Researcher: What is the target, and where is its site?

Modeller: It is a protein tyrosine phosphatase from the common carp, Cyprinus carpio. The site spans several helices, a strand and nearby loops. Every verdict on binding here comes from computed structures and interface assessments, not experiments.

Researcher: The target sequence is GKYRKSGPAFTGSASQAHDYRIIKNLHITHVVNATAEISDAFPGVLRYLWLRLSDDAQQDLRQALPEASRFIAEALRGAPGGRVLVHCSLGRSRSSVLTLGFLMEHRRWSLLHAFRWLKERRACAAPNAGFLQQLSDYEELLFGHRLTSLDDILQQDVRLVLR

The starting minibinder, our first running best, is MSPSSRDQLPWIVLMLSDEELVPLSFPISRRPASEFTPEERRRFREEFRRFLEAAAPYLPPESVRDLEEFLEEKYGER

The predicted pose of the binder on its target:
């Protein structure tokens, strides 16, 4: 069914109006909602993929990674080119893992390359350890072999923090 | 690392402009501006200005102007 604007019990409705103004000015067309706990905020206006992920090392990403990647790629190829918001609750783990999966698949980047690129632009990006393992598995699926060890990721993360 | 949900939206923005993908951190406080200390107001204003500078090359001028107005409405105090 079609969502309406936030229900009357939303305590952050002024905050949502500010969010919408910014989303509109950024010309966001598509949203990947990576959370189980936050519902889609503007479903009548934006096109949503709601994945209901937990920030939990046991959360299975095998279906979510290709699904998110396809949704993002389709949005970005639209004319005049869609713009995609990827979000979760904290913006550190769930949104990052989906973004990294997309970068690996769309740009044909190794996990390490994608991680460096994202971390340089978003210092708080930090997928949980189970998500990093699943990205390594996804790297193997995409390229036929793993290009990145988790030790490489830990070394890269330390270097970016210390800059 | 502790969540900073009080002061930031947990958003990554992906844009494709001229074949370039741009991830941005979205730096808006969920709190009403009336609750900001002067130091918080200055910090949040600086963060939003940096976000706007990063986003501006990819936006129409009218959108940049509206976001500048938002910056003044939310964080401006002189």
């Amino acid at each position: 069914g079609k969502y309406r604007k936030s229900g009357p019990a939303f305590t952050g409705s002024a905050s949502q109006a500010h969010d919408y103004r910014i989303i509109k000015n950024l010309h966001i067309t598509h949203v990947v909602n990576a959370t189980a706990e936050i519902s889609d905020a503007f479903p009548g206006v934006l096109r949503y993929l709601w994945l209901r992920l937990s920030d939990d090392a046991q959360q299975d990403l095998r279906q979510a990674l290709p699904e998110a990647s396809r949704f993002i790629a389709e949005a970005l190829r639209g004319a005049p080119g869609g713009r995609v918001l990827v979000h979760c609750s904290l913006g550190r783990s769930r949104s990052s893992v989906l973004t990294l999966g997309f970068l690996m698949e769309h740009r044909r980047w190794s996990l390490l390359h994608a991680f460096r690129w994202l971390k340089e632009r978003r210092a708080c990006a930090a997928p949980n350890a189970g998500f990093l393992q699943q990205l390594s598995d996804y790297e193997e699926l995409l390229f036929g072999h793993r290009l990145t060890s988790l030790d490489d990721i830990l070394q890269q993360d330390v270097r970016l923090v210390l800059r | 690392m502790s969540p900073s949900s009080r002061d930031q939206l947990p958003w990554i923005v992906l844009m494709l402009s001229d074949e370039e993908l741009v991830p941005l951190s979205f730096p808006i406080s969920r709190r009403p501006a009336s609750e900001f200390t002067p130091e918080e107001r200055r910090r949040f204003r600086e963060e939003f200005r940096r976000f706007l500078e990063a986003a501006a090359p990819y936006l129409p001028p009218e959108s940049v102007r509206d976001l500048e107005e938002f910056l003044e409405e939310k964080y401006g105090e002189r």

Is predicted binding worse or better with P3Y+R30K?

Modeller: Neither; it is about unchanged. Binder position 3, in the first helix, stays off the target either way. Loop residue R30 only grazes target S15 and D19, and lysine makes no lasting contact, so both positions seem peripheral.

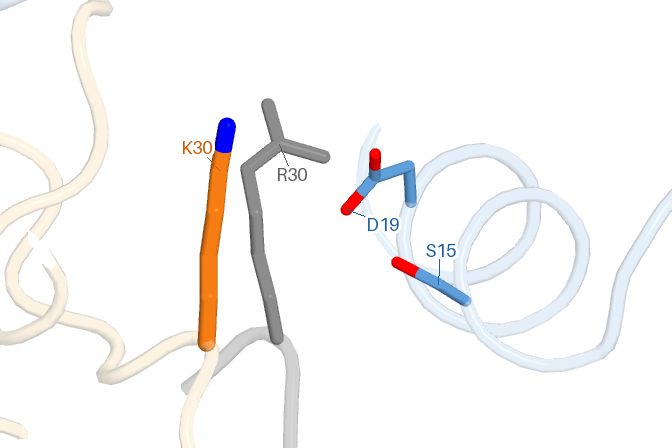
R30K near target S15 and D19, with the old side chain gray, the new one orange and target residues blue. These views use one predicted model apiece and draw its polar contacts as dashes; the discussion ignores those that don't recur across predictions.

Researcher: Is I12Y+L16F a neutral change?

Modeller: Yes, roughly neutral in the prediction, though the binder repositions. In its first strand, I12 makes a backbone hydrogen bond to target V86 and rests against S95, T99 and R122. The bulkier tyrosine loses that bond and only skims the surface, while position 16 trades target L76 for R83. The contacts don't explain why this costs so little.

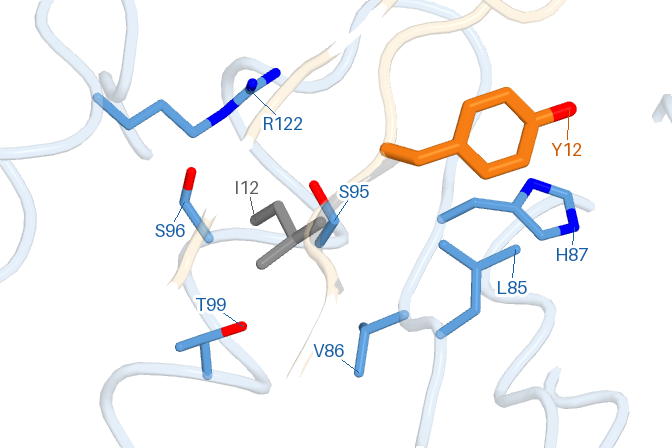
I12Y with target V86, S95, T99 and R122.

Researcher: Should P23R+S63T be avoided?

Modeller: Yes, predicted binding drops sharply, and the mutant cannot be placed with confidence. P23, in the binder's second strand, lay against target W117 and R121; S63, in its third helix, hydrogen-bonded to target N25 and H27. Arginine might be repelled by R121, or threonine might crowd those bonds, but their effects can't be separated.

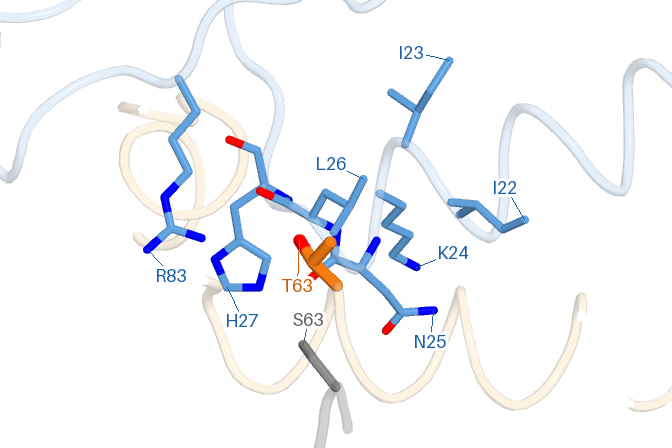
S63T laid onto the earlier design's pose, near target N25 and H27.

Researcher: How would you characterise the impact of L21W+P23E on the bound state?

Modeller: It is predicted to be essentially as stable. In the binder's second strand, tryptophan covers the same hydrophobic patch as leucine: target F102, L103 and W117. Glutamate keeps target W117, leaves R121, and gains L118 and a salt bridge with R122, without net benefit.

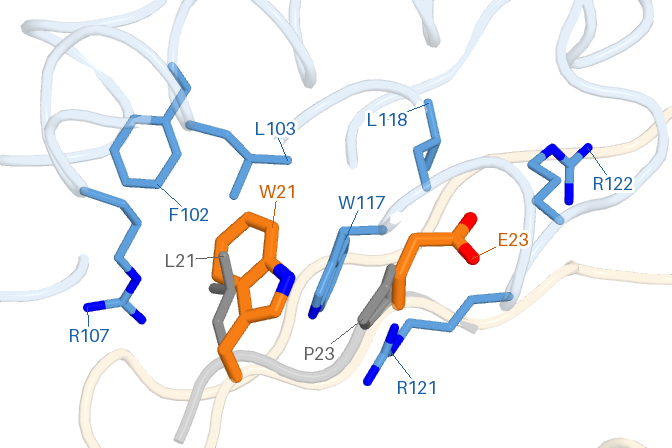
L21W+P23E with target F102, L103, W117 and R122.

Researcher: True or false: M1K+L24I binds less tightly than the running best.

Modeller: False; computed binding is roughly equal. The binder's first residue stays clear of the target, and isoleucine at second-strand position 24 gives up only a glancing touch on target R122.

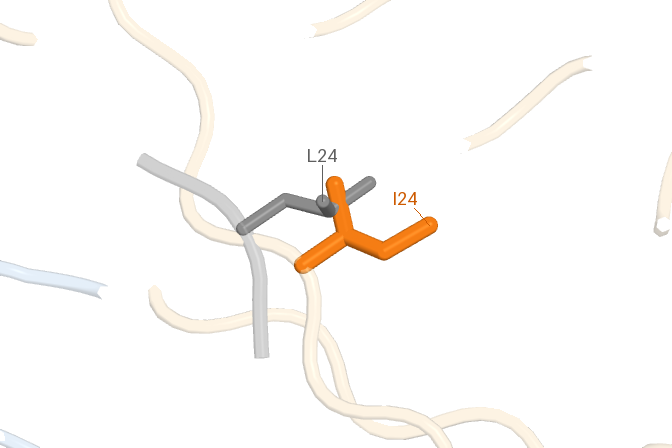
L24I, with no target residue close enough to draw.

Researcher: Is binding worse or better with W11I+I12P?

Modeller: Worse, as modelled. The binder moves and both first-strand positions disengage. W11 had spread across target D19, I23, L85 and H87, a surface isoleucine is probably too small to cover. Proline lacks the backbone NH used in strand pairing, and the bond to target V86 disappears. Either substitution could be responsible.

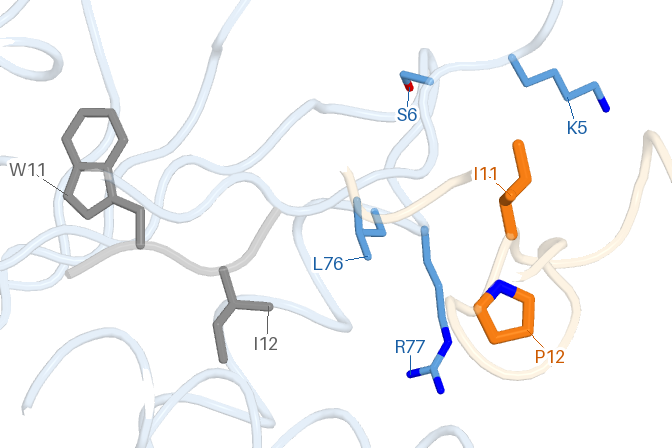
W11I+I12P, with the old binder laid onto the new pose, near target K5, S6, L76 and R77.

Researcher: Is E69K+F70I neutral for binding?

Modeller: Yes, it is predicted to be about neutral. In the binder's third helix, lysine forfeits E69's salt bridge with target R21, while isoleucine keeps target R21 and I22 but loses H18. The binder settles differently, and its K74 now pairs with target D19, which may compensate.

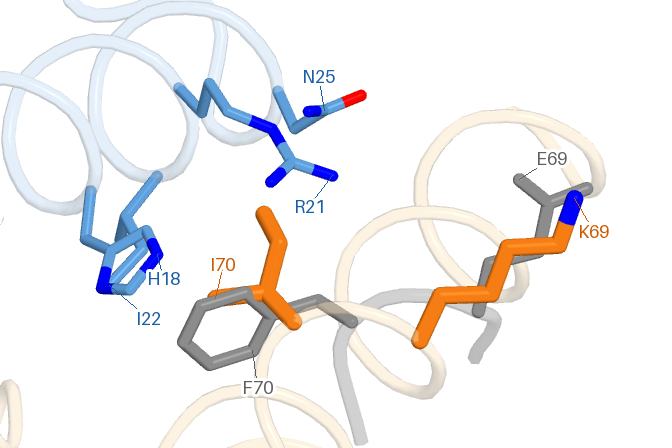
E69K+F70I with target H18, R21 and I22.

Researcher: Should W11Y+E69I be avoided?

Modeller: Not necessarily; the prediction is neutral. The binder rearranges so that tyrosine leaves the tryptophan's surface for target L90, G91 and R122, making a backbone hydrogen bond to G91. Isoleucine merely brushes target R21, so E69's salt bridge again looks dispensable.

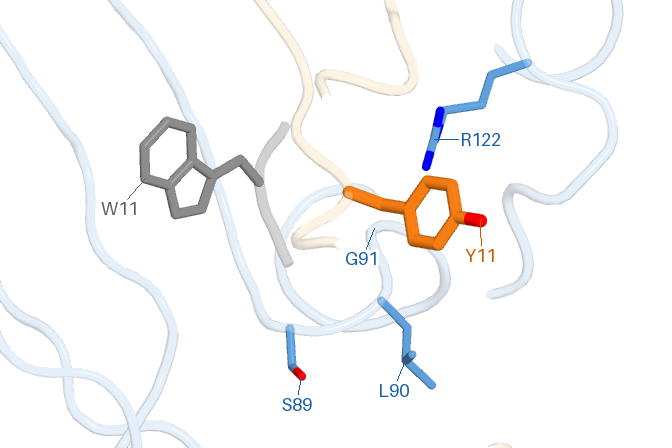
W11Y, with the old binder laid onto the new pose, near target L90, G91 and R122.

Researcher: What does L16R+P23L do to the bound state?

Modeller: It is predicted to stabilise it, and this mutant becomes the running best. First-strand R16 still lies against target L76, and second-strand L23 against target W117 and R121, while binder P10 lets go of target C88 and S89. Leucine may cover the tryptophan ring better than proline, but the contacts neither explain the gain nor assign it to one substitution.

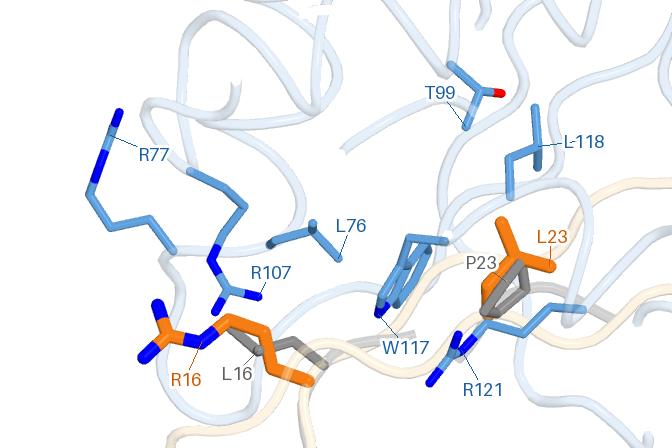
L16R+P23L with target L76, W117 and R121.

Researcher: True or false: I12L+L59G binds less tightly than the running best.

Modeller: True, according to the prediction. Leucine 12 preserves isoleucine's contacts with target V86, S95 and R122. Glycine in the binder's loop removes L59's hydrophobic contact with target L26, and binder S63 loses its bond to the backbone of target N25. That makes L59G the likelier cause, though it isn't isolated.

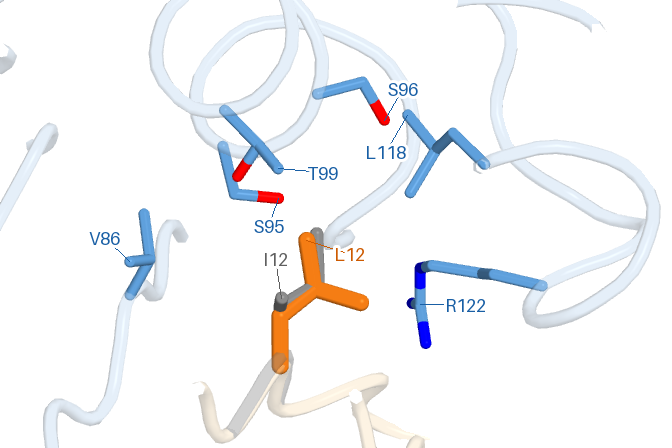
I12L with target V86, S95 and R122.

Researcher: Is binding worse or better with S4M+L21F?

Modeller: Neither; the computed result is about the same. Binder position 4, in the first helix, remains uninvolved. Phenylalanine 21 keeps target F102 and exchanges W117 for L76 and R107. This patch appears to accept various large hydrophobic side chains.

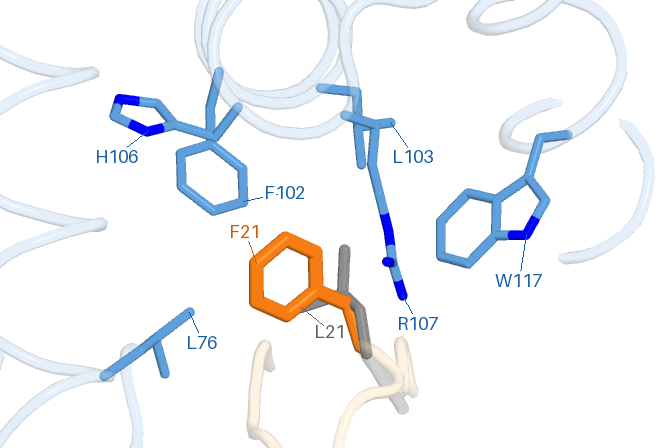
L21F with target L76, F102, R107 and W117.

Researcher: Is I12L+I28F a neutral change?

Modeller: No, it is predicted to be beneficial and becomes the running best, retaining R16 and L23. Leucine 12 again preserves its contacts. The binder's loop residue I28 hardly reached target D19 and I22, whereas phenylalanine sits against D19. Binder W11 also gains target I22, and binder F26 gains target L26. The larger ring may improve packing along this target helix, though the gain belongs to the pair.

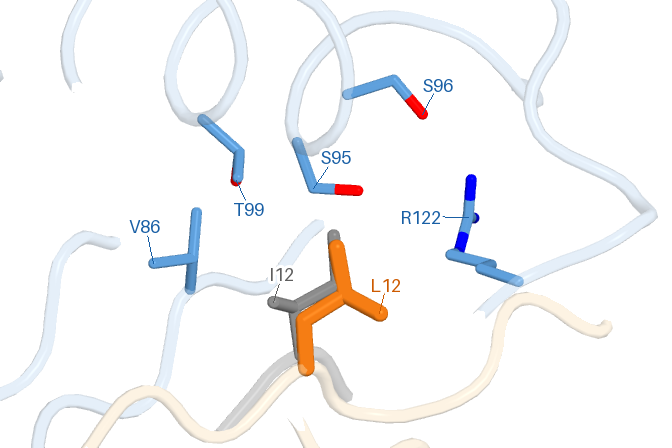
I12L near target V86, S95, T99 and R122.

Researcher: Should L12I+M15F be avoided?

Modeller: Not necessarily; it is modelled as neutral. Isoleucine keeps the backbone bond to target V86 and adds packing there. Further along the binder's first strand, phenylalanine leans on target R83 as methionine did, so an aromatic ring seems tolerated.

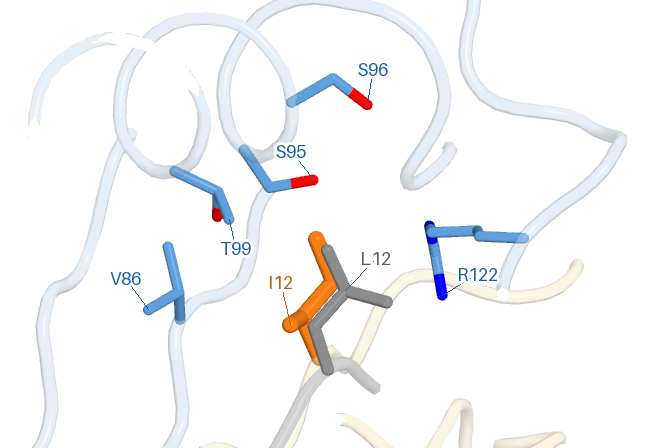
L12I with target V86, S95 and R122.

Researcher: How does L12I+E77P affect the bound state?

Modeller: Its predicted stability is about unaltered. Isoleucine behaves as before, and binder position 77, in the tail, is away from the interface. Leucine and isoleucine look interchangeable at 12, which suggests I28F drove the earlier gain.

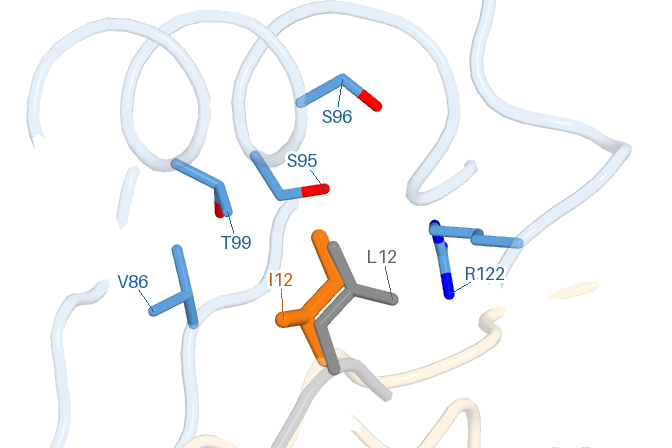
L12I near target V86, S95, T99 and R122.

Researcher: True or false: F51D+K74Y binds less tightly than the running best.

Modeller: True, it is expected to bind less tightly. F51, in the binder's second helix, touched target L26, and aspartate loses that contact. In the third helix, tyrosine 74 meets target H18, which lysine only grazed. Replacing a hydrophobic ring with a charge probably costs more than that offers, and might also unsettle the binder's fold.

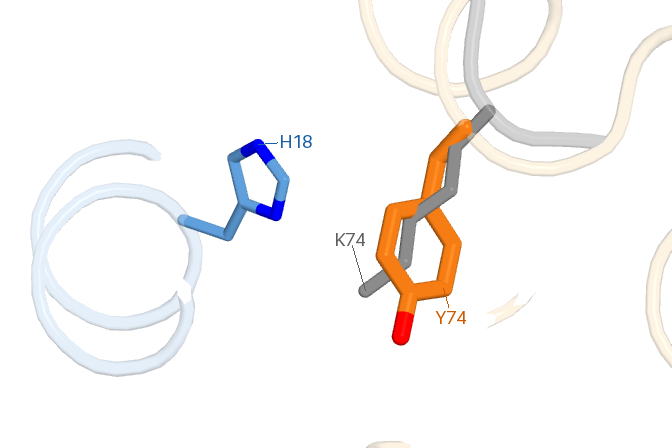
K74Y with target H18.

Researcher: Is binding worse or better with L12I+M15P?

Modeller: Far worse, in the prediction. Isoleucine keeps its backbone bond to target V86, but proline 15 leaves target R83 and only skims L76 and W117. Binder L21 also loses target F102, and binder L23 loses target W117. Since the other L12I mutants were neutral, proline is the probable cause, perhaps by distorting the first strand.

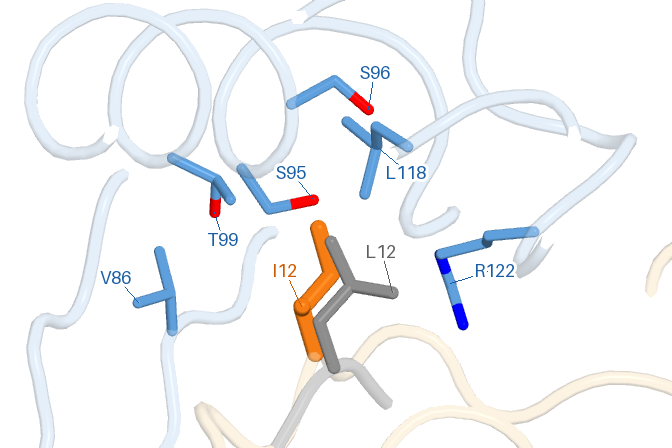
L12I with target V86, S95, T99 and R122.

Researcher: Which design is best overall?

Modeller: The one carrying I12L+L16R+P23L+I28F. It has a confidently modelled interface and is predicted to bind far better than the starting design. Its sequence is MSPSSRDQLPWLVLMRSDEELVLLSFPFSRRPASEFTPEERRRFREEFRRFLEAAAPYLPPESVRDLEEFLEEKYGER

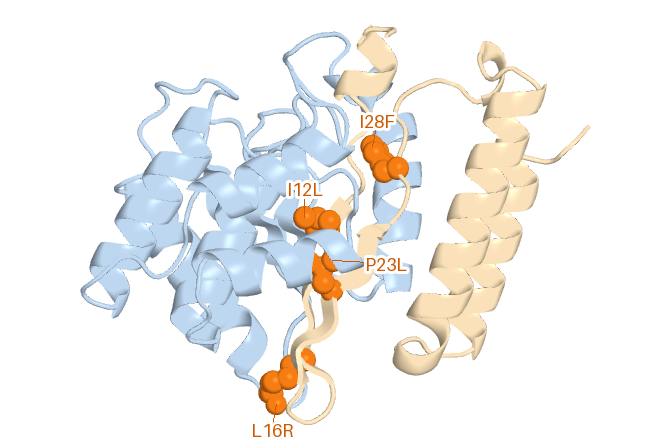
The final complex, with the target pale blue, the binder pale orange and side chains that differ from the start as orange spheres.

Researcher: What does this target want from a binder?

Modeller: The predictions favor a first strand that pairs with the target's, binder L12 bonding to target V86 and binder L14 to target V84. Along it, they favor an aromatic at binder position 11, leucine or isoleucine at 12, and methionine or phenylalanine at 15. Binder R16, which finally hydrogen-bonds to the backbone of target L76, and L23, against target W117 and R121, are favored as a pair. Binder position 21 suits a large hydrophobic residue near target F102.

On the target's helical side, the favored design puts binder F28 against target D19 and surrounds target L26 with hydrophobic F26, F51 and L59. The binder's polar S63 and D66 hydrogen-bond to target N25, while its acidic D66 and E73 pair with target R21.

The predictions argue against proline at binder position 12 or 15, stripping the hydrophobic side chain from 51 or 59, and combining P23R with S63T, although each warning comes from a double mutant. Substitutions near the binder's ends make little computed difference.